Student: The target is a bacterial thioredoxin domain-containing protein: MVANSHQKASASNDVSVSQLYACAGKDPCAGSSNSRSVGGPLARELQGKPVVVDIYASWCSACKNIEPTMSQLKQKYQGQAHFIVFDVSDKAKVSQSEARARQLGLGDFFDQNKSQTGSITIVNPEDGEILSQDRNNSNLSDSTSVLDNAISQR

The starting minibinder is: SLLYSLLLTFRDRYRAAPKSERAALAEEYGKRFKALSKKEPADPEVVKNTLQFLEYLKADGEGADDEVADEVANSLLAQLAASQ

Predicted starting complex, target first:
Amino acid sequence: MVANSHQKASASNDVSVSQLYACAGKDPCAGSSNSRSVGGPLARELQGKPVVVDIYASWCSACKNIEPTMSQLKQKYQGQAHFIVFDVSDKAKVSQSEARARQLGLGDFFDQNKSQTGSITIVNPEDGEILSQDRNNSNLSDSTSVLDNAISQR
Amino acid sequence: SLLYSLLLTFRDRYRAAPKSERAALAEEYGKRFKALSKKEPADPEVVKNTLQFLEYLKADGEGADDEVADEVANSLLAQLAASQ
């Protein structure tokens, strides 16, 4: 059912009132948010669990800073989330990561985010919605709160 | 150290340079850093990471994030200082 059933009729009385308001400035028009999507559903092998994407480079200080947080997340959510690392340390690794990103449905995301080394992005694989995205954030609870919510809604 | 001074100078010049000049600047400093690293002792992993970073900046053209580049440069500078 659309959100509040007590929505007032518009001035014209009727024609499809919800259609008049469907894409007004208020989000969501059915959850289509440009800045909050990786572009669409992820690959079949990633379905059923939230997906955690890490952009990594060996020369990146943010990557070193978040490593303990990533290690703790992997331990806590083993079997409950997918963890993907895209390594951009050198040209060969960038090419490999691009190819893998395309196979996973993350190709456009990789193209737009590969410079954000040390970022953690949590994605709903069903529609590609970005549930959270932070860079150089070693606060574990910022990620666990998002993952716990995503998992409990299954 | 001379590696530290070289990278420090690069950081400041890179941030100040127009984006169209940054790849050439990274290439210049990559060559100079590599040559100097053969003459001045430093942690091999720090040297490798610095050279890879400079190569990344040379190749990146318009995609480099200034804040990310500054963070990385400052971290490598601290690592160079700690290794000497």

Tutor: All structures and outcomes here are computed predictions, not measurements from an assay.

Student: Could N49L in the binder weaken the interaction with the target?

Tutor: Yes, it is predicted to weaken it greatly. N49, on helix 3, hydrogen-bonds to target S58 and rests against target W59. Leucine is similar in size but cannot make that bond, which may explain why the mutant has no reliable placement. The start remains the working design.

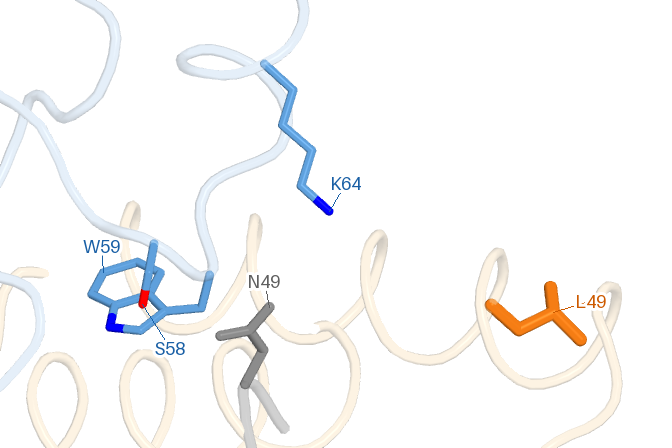
N49L near target S58, W59 and K64, with the old side chain gray, the new one orange and target residues blue. Each close-up shows one of several predicted models, with close polar atoms joined by dashes; the text goes by what most predictions agree on, which may be fewer bonds.

Student: Is S75T+Q79W a tighter or a looser binder than the working design?

Tutor: Much looser, by prediction. On helix 4, S75 only grazes target S61, and Q79 target K64. A branched threonine and a bulky tryptophan may crowd this edge, but the mutant's position is too uncertain to tell.

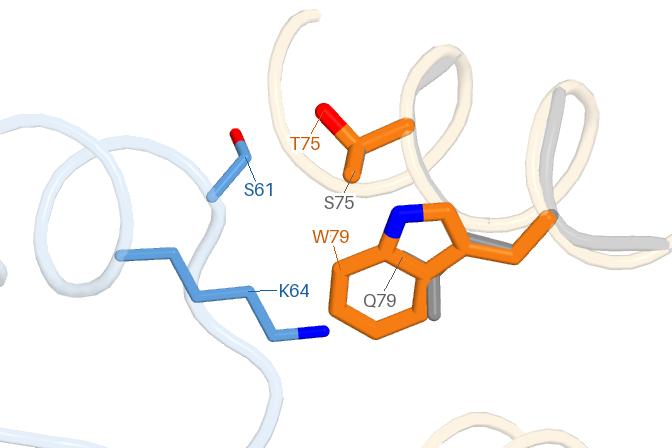
S75T+Q79W beside target S61 and K64.

Student: Where does N49E+V72M stand relative to the working design?

Tutor: Far behind in predicted binding. N49 and V72, the latter on helix 4, both lie against target W59, and N49 also bonds to target S58. With two longer side chains, one charged, no dependable complex emerges. Either change could be responsible.

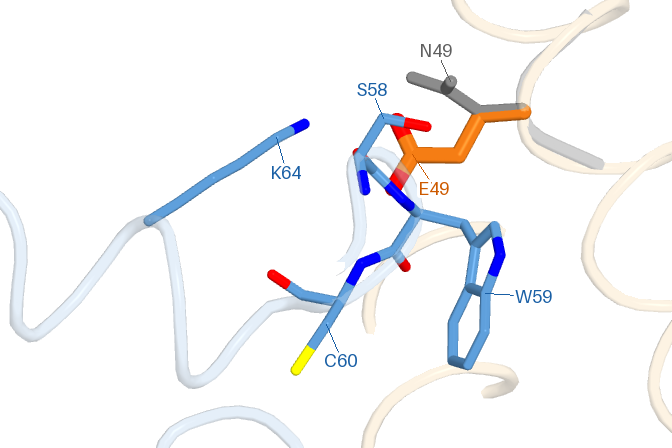
N49E with target S58, W59, C60 and K64.

Student: Is Q52Y a better binder than the working design?

Tutor: No, it is expected to be far poorer. Q52, on helix 3, also hydrogen-bonds to target S58. A rigid tyrosine ring probably cannot put its hydroxyl where the flexible amide sits, though its own contacts are unresolved.

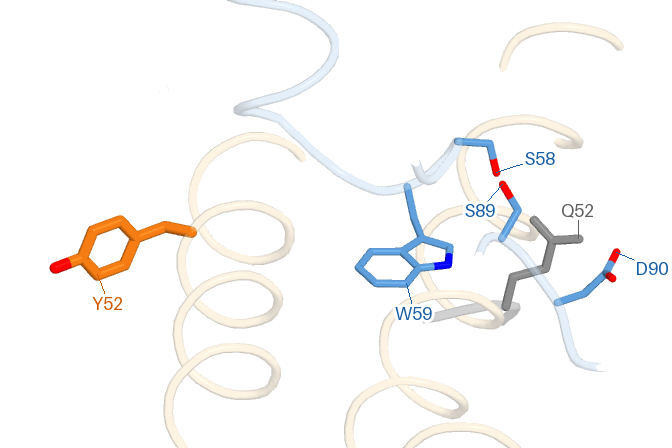
Q52Y among target S58, W59, S89 and D90.

Student: Could E71H weaken the interaction?

Tutor: Yes, the computed loss is large. E71, on helix 4, forms a salt bridge with target R135. Histidine is shorter and mostly neutral, so losing that charge pair plausibly explains why the mutant finds no settled fit.

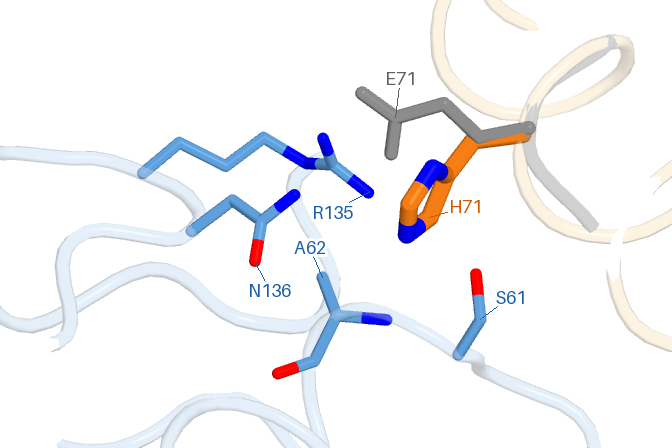
E71H near target S61, A62, R135 and N136.

Student: Is V72M alone tighter or looser?

Tutor: Much looser in the model, even with N49 intact. The compact valine sits against target W59, whereas the methionine mutant cannot be placed with confidence. Both side chains are hydrophobic, so the extra length is a likely problem.

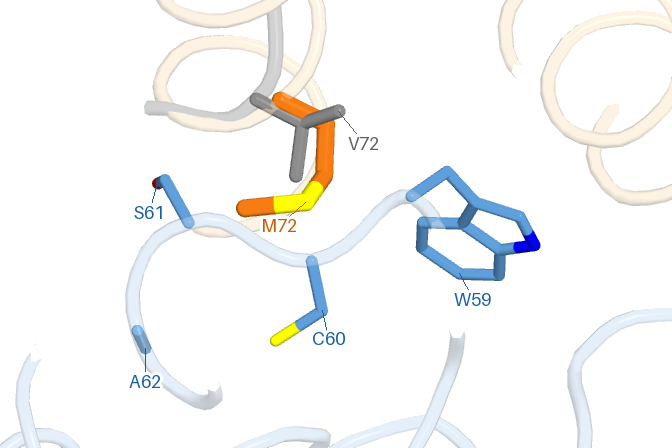
V72M beside target W59, C60, S61 and A62.

Student: Where does N49Y stand?

Tutor: It is predicted to fall far behind, with no clear binding arrangement. Like leucine, tyrosine removes the small amide that bonds to target S58 next to W59. The position seems to need both modest size and hydrogen bonding.

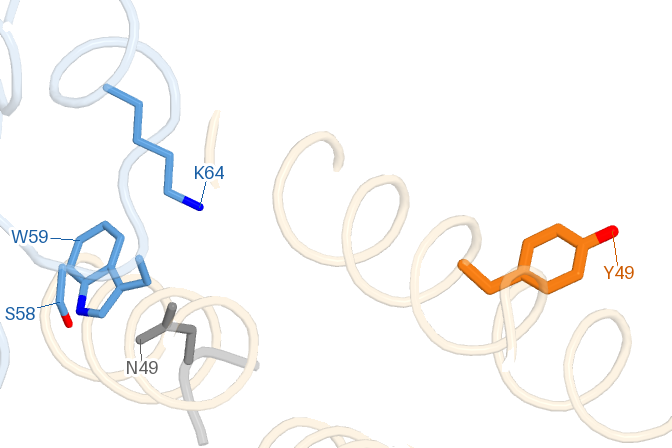
N49Y with target S58, W59 and K64.

Student: Is Y56F+E71R a better binder?

Tutor: No, it is modelled as much poorer. Y56, on helix 3, leans on target W59, and phenylalanine keeps the ring without the hydroxyl. E71R puts a positive charge where an acid pairs with target R135. Repulsion is a reasonable suspect, but the new contacts are uncertain and neither change is isolated.

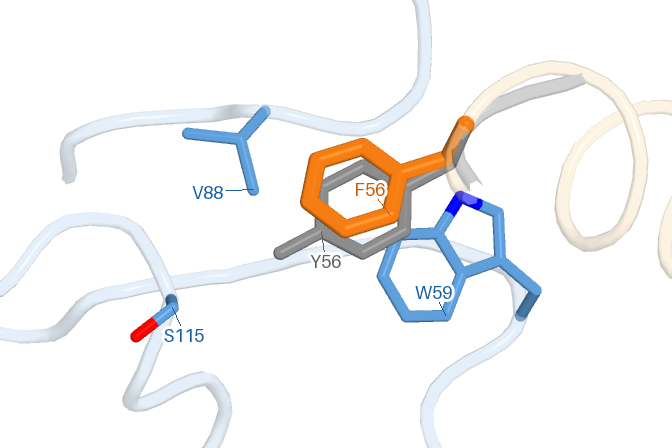
Y56F near target W59, V88 and S115.

Student: Could Y56L+G63T weaken the interaction?

Tutor: Yes, severely, according to the prediction. Leucine removes the aromatic ring that meets target W59, while threonine may restrict the binder's loop where G63 brushes target S115. Without a trustworthy complex, I cannot separate these possibilities.

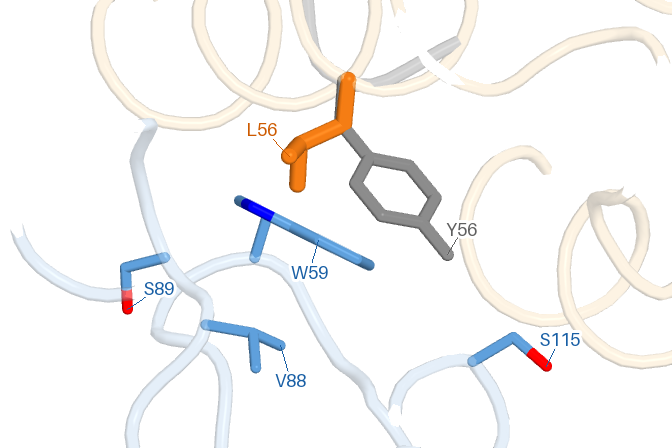
Y56L among target W59, V88, S89 and S115.

Student: Is Q52F+Y56L tighter or looser?

Tutor: Far looser, as computed, and its placement is unclear. Phenylalanine cannot supply the hydrogen bond from Q52 to target S58, and leucine offers target W59 a different shape from tyrosine. The result echoes Q52Y, although both changes may contribute.

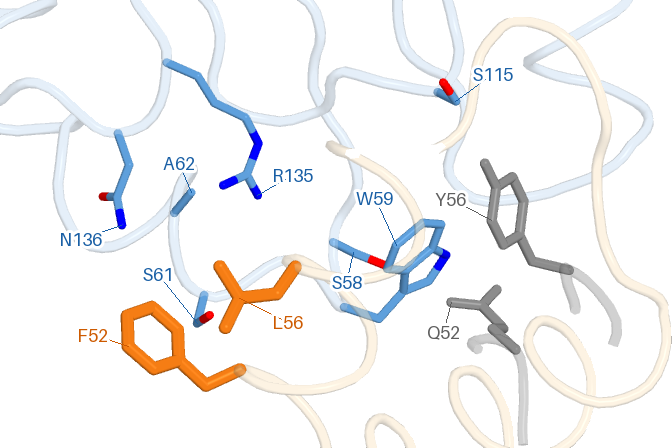
Q52F+Y56L with target residues including S58, W59, S115 and R135.

Student: Where does G63D stand?

Tutor: Ahead in predicted binding. The loop glycine only skims target S115, while aspartate lightly touches both K114 and S115. Its negative charge may suit the nearby lysine, but no salt bridge appears, and such faint contacts do not fully explain the gain. G63D is carried into the working design.

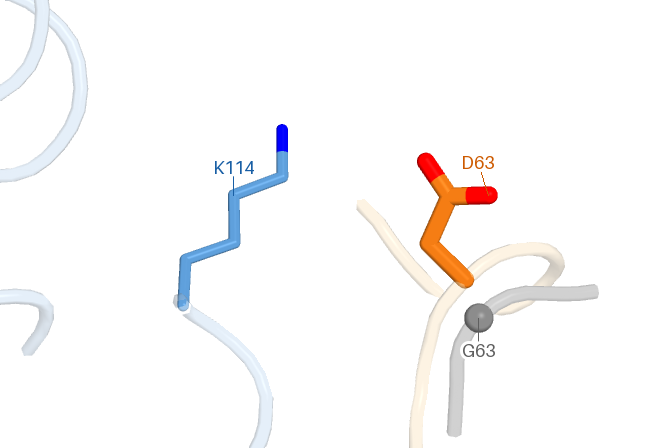
G63D beside target K114.

Student: Does adding F53D+D63P make a better binder?

Tutor: No, a far poorer one is predicted, with no convincing fit. F53, on helix 3, presses against target W59, where burying an aspartate's charge would probably be costly. Proline also removes the acid at binder position 63 and constrains the loop, so the blame may be shared. The working design keeps F53 and D63.

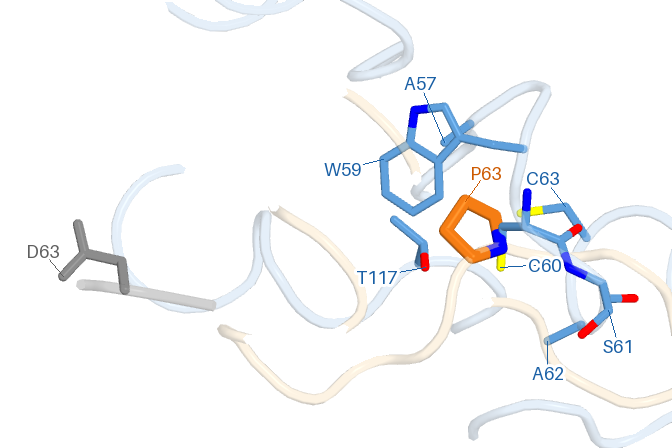
D63P with target residues including W59, C60, C63 and T117.

Student: Could Y56R+V72N weaken the interaction?

Tutor: Unlikely; it is predicted to strengthen it greatly. Both new side chains still lie against target W59. N72 adds hydrogen bonds to the side chain and backbone of target S61, and binder N49 gains a hydrogen bond to target S58 relative to the working design.

Arginine's flat, positively charged end can interact well with a tryptophan ring. Asparagine, unlike methionine, stays close to valine in size, which may let it fit while reaching a polar partner. Neither change is tested alone, so the credit goes to the pair, and both join G63D in the working design.

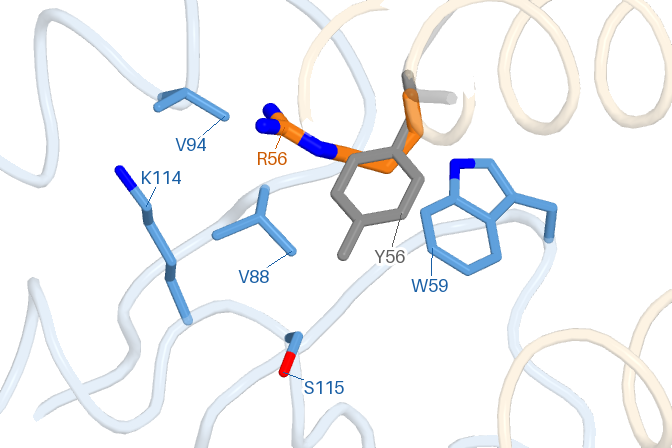
Y56R among target W59, V88, V94, K114 and S115.

Student: Is E55D tighter or looser than that working design?

Tutor: Tighter, by prediction. E55, on helix 3, forms a salt bridge with target K91 in the starting design but has no consistent partner in the working one. The shorter aspartate hydrogen-bonds to the backbone of K91 and sits against target D90, despite their like charges.

Elsewhere, binder N49 gains a bond to the backbone of target S58, and binder Q52 now meets target S89 and bonds to D90. Binder V68 loses its contact with target R135. A closer fit along helix 3 may outweigh that loss and the repulsion. E55D is kept.

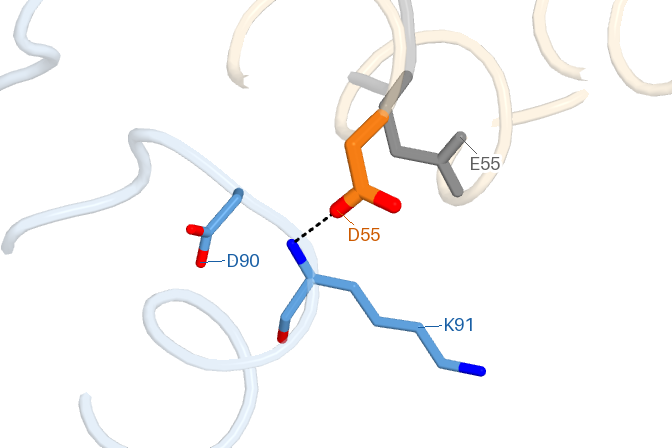
E55D beside target D90 and K91.

Student: Where does K48E+F53K stand?

Tutor: Far behind in the model, with its contacts undetermined. On helix 3, K48 makes only glancing contact with target S58, while F53 lies against target W59. As with F53D, a charge in place of that ring could be harmful, but the charge reversal at position 48 may matter too.

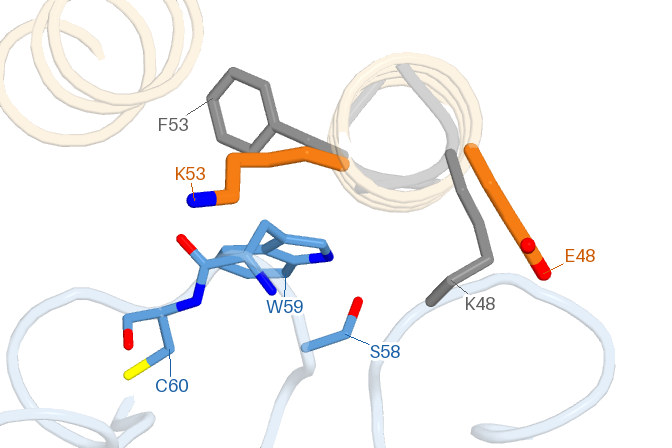
K48E+F53K near target S58, W59 and C60.

Student: Is D65N a better binder than the working design?

Tutor: No, it is predicted to be poorer. D65, in the binder's loop, hydrogen-bonds to target Q116, whereas asparagine merely brushes S115 and Q116. Binder V68 regains target R135, but binder Q52 loses its contact with target S89, and binder D55 no longer lies against the like-charged target D90. Since the shape hardly changes, the carboxylate probably holds Q116 better than an amide does. D65 stays.

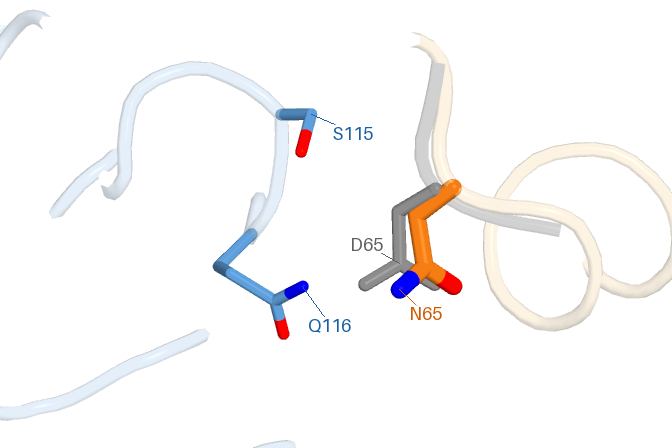
D65N beside target S115 and Q116.

Student: Which design is best overall?

Tutor: The one carrying E55D+Y56R+G63D+V72N, which has a confidently modelled interface and is predicted to bind far better than the start: SLLYSLLLTFRDRYRAAPKSERAALAEEYGKRFKALSKKEPADPEVVKNTLQFLDRLKADGEDADDEVADENANSLLAQLAASQ

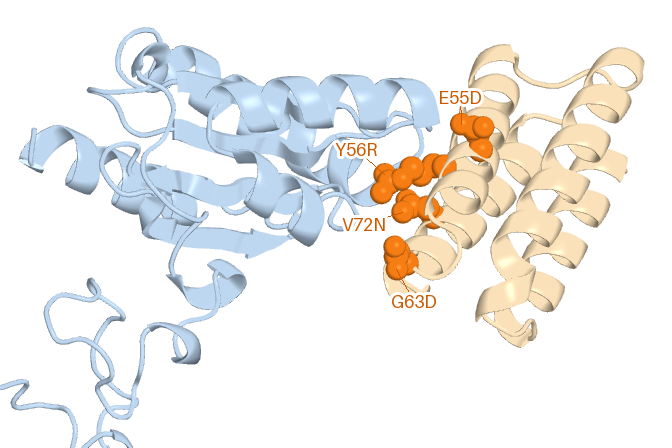
The whole final complex, with the target pale blue, the binder pale orange and side chains that differ from the start as orange spheres.

Student: What does this target want from a binder?

Tutor: The predictions favor surrounding target W59 with side chains from helices 3 and 4: the small amides N49 and N72, aromatic F53, long, positive R56 and hydrophobic L76. In the final complex, R56 also rests against target V88 and V94 and hydrogen-bonds to the backbones of target V88 and K114.

Around that center, they favor polar groups of suitable reach. Binder N49 and Q52 bond to target S58, Q52 also to target D90, and E71 and N72 to target S61. Acids suit binder position 71 for target R135, position 65 for target Q116 and position 63 near target K114. A short aspartate at 55 meets the backbone of target K91, a residue that binder A59 also contacts.

They disfavor leucine or tyrosine at binder position 49, tyrosine at 52, methionine at 72 and giving up the acids at 65 or 71. Charges at 53, leucine at 56 and added bulk at 75 and 79 also look unfavorable, though that evidence comes only from paired changes.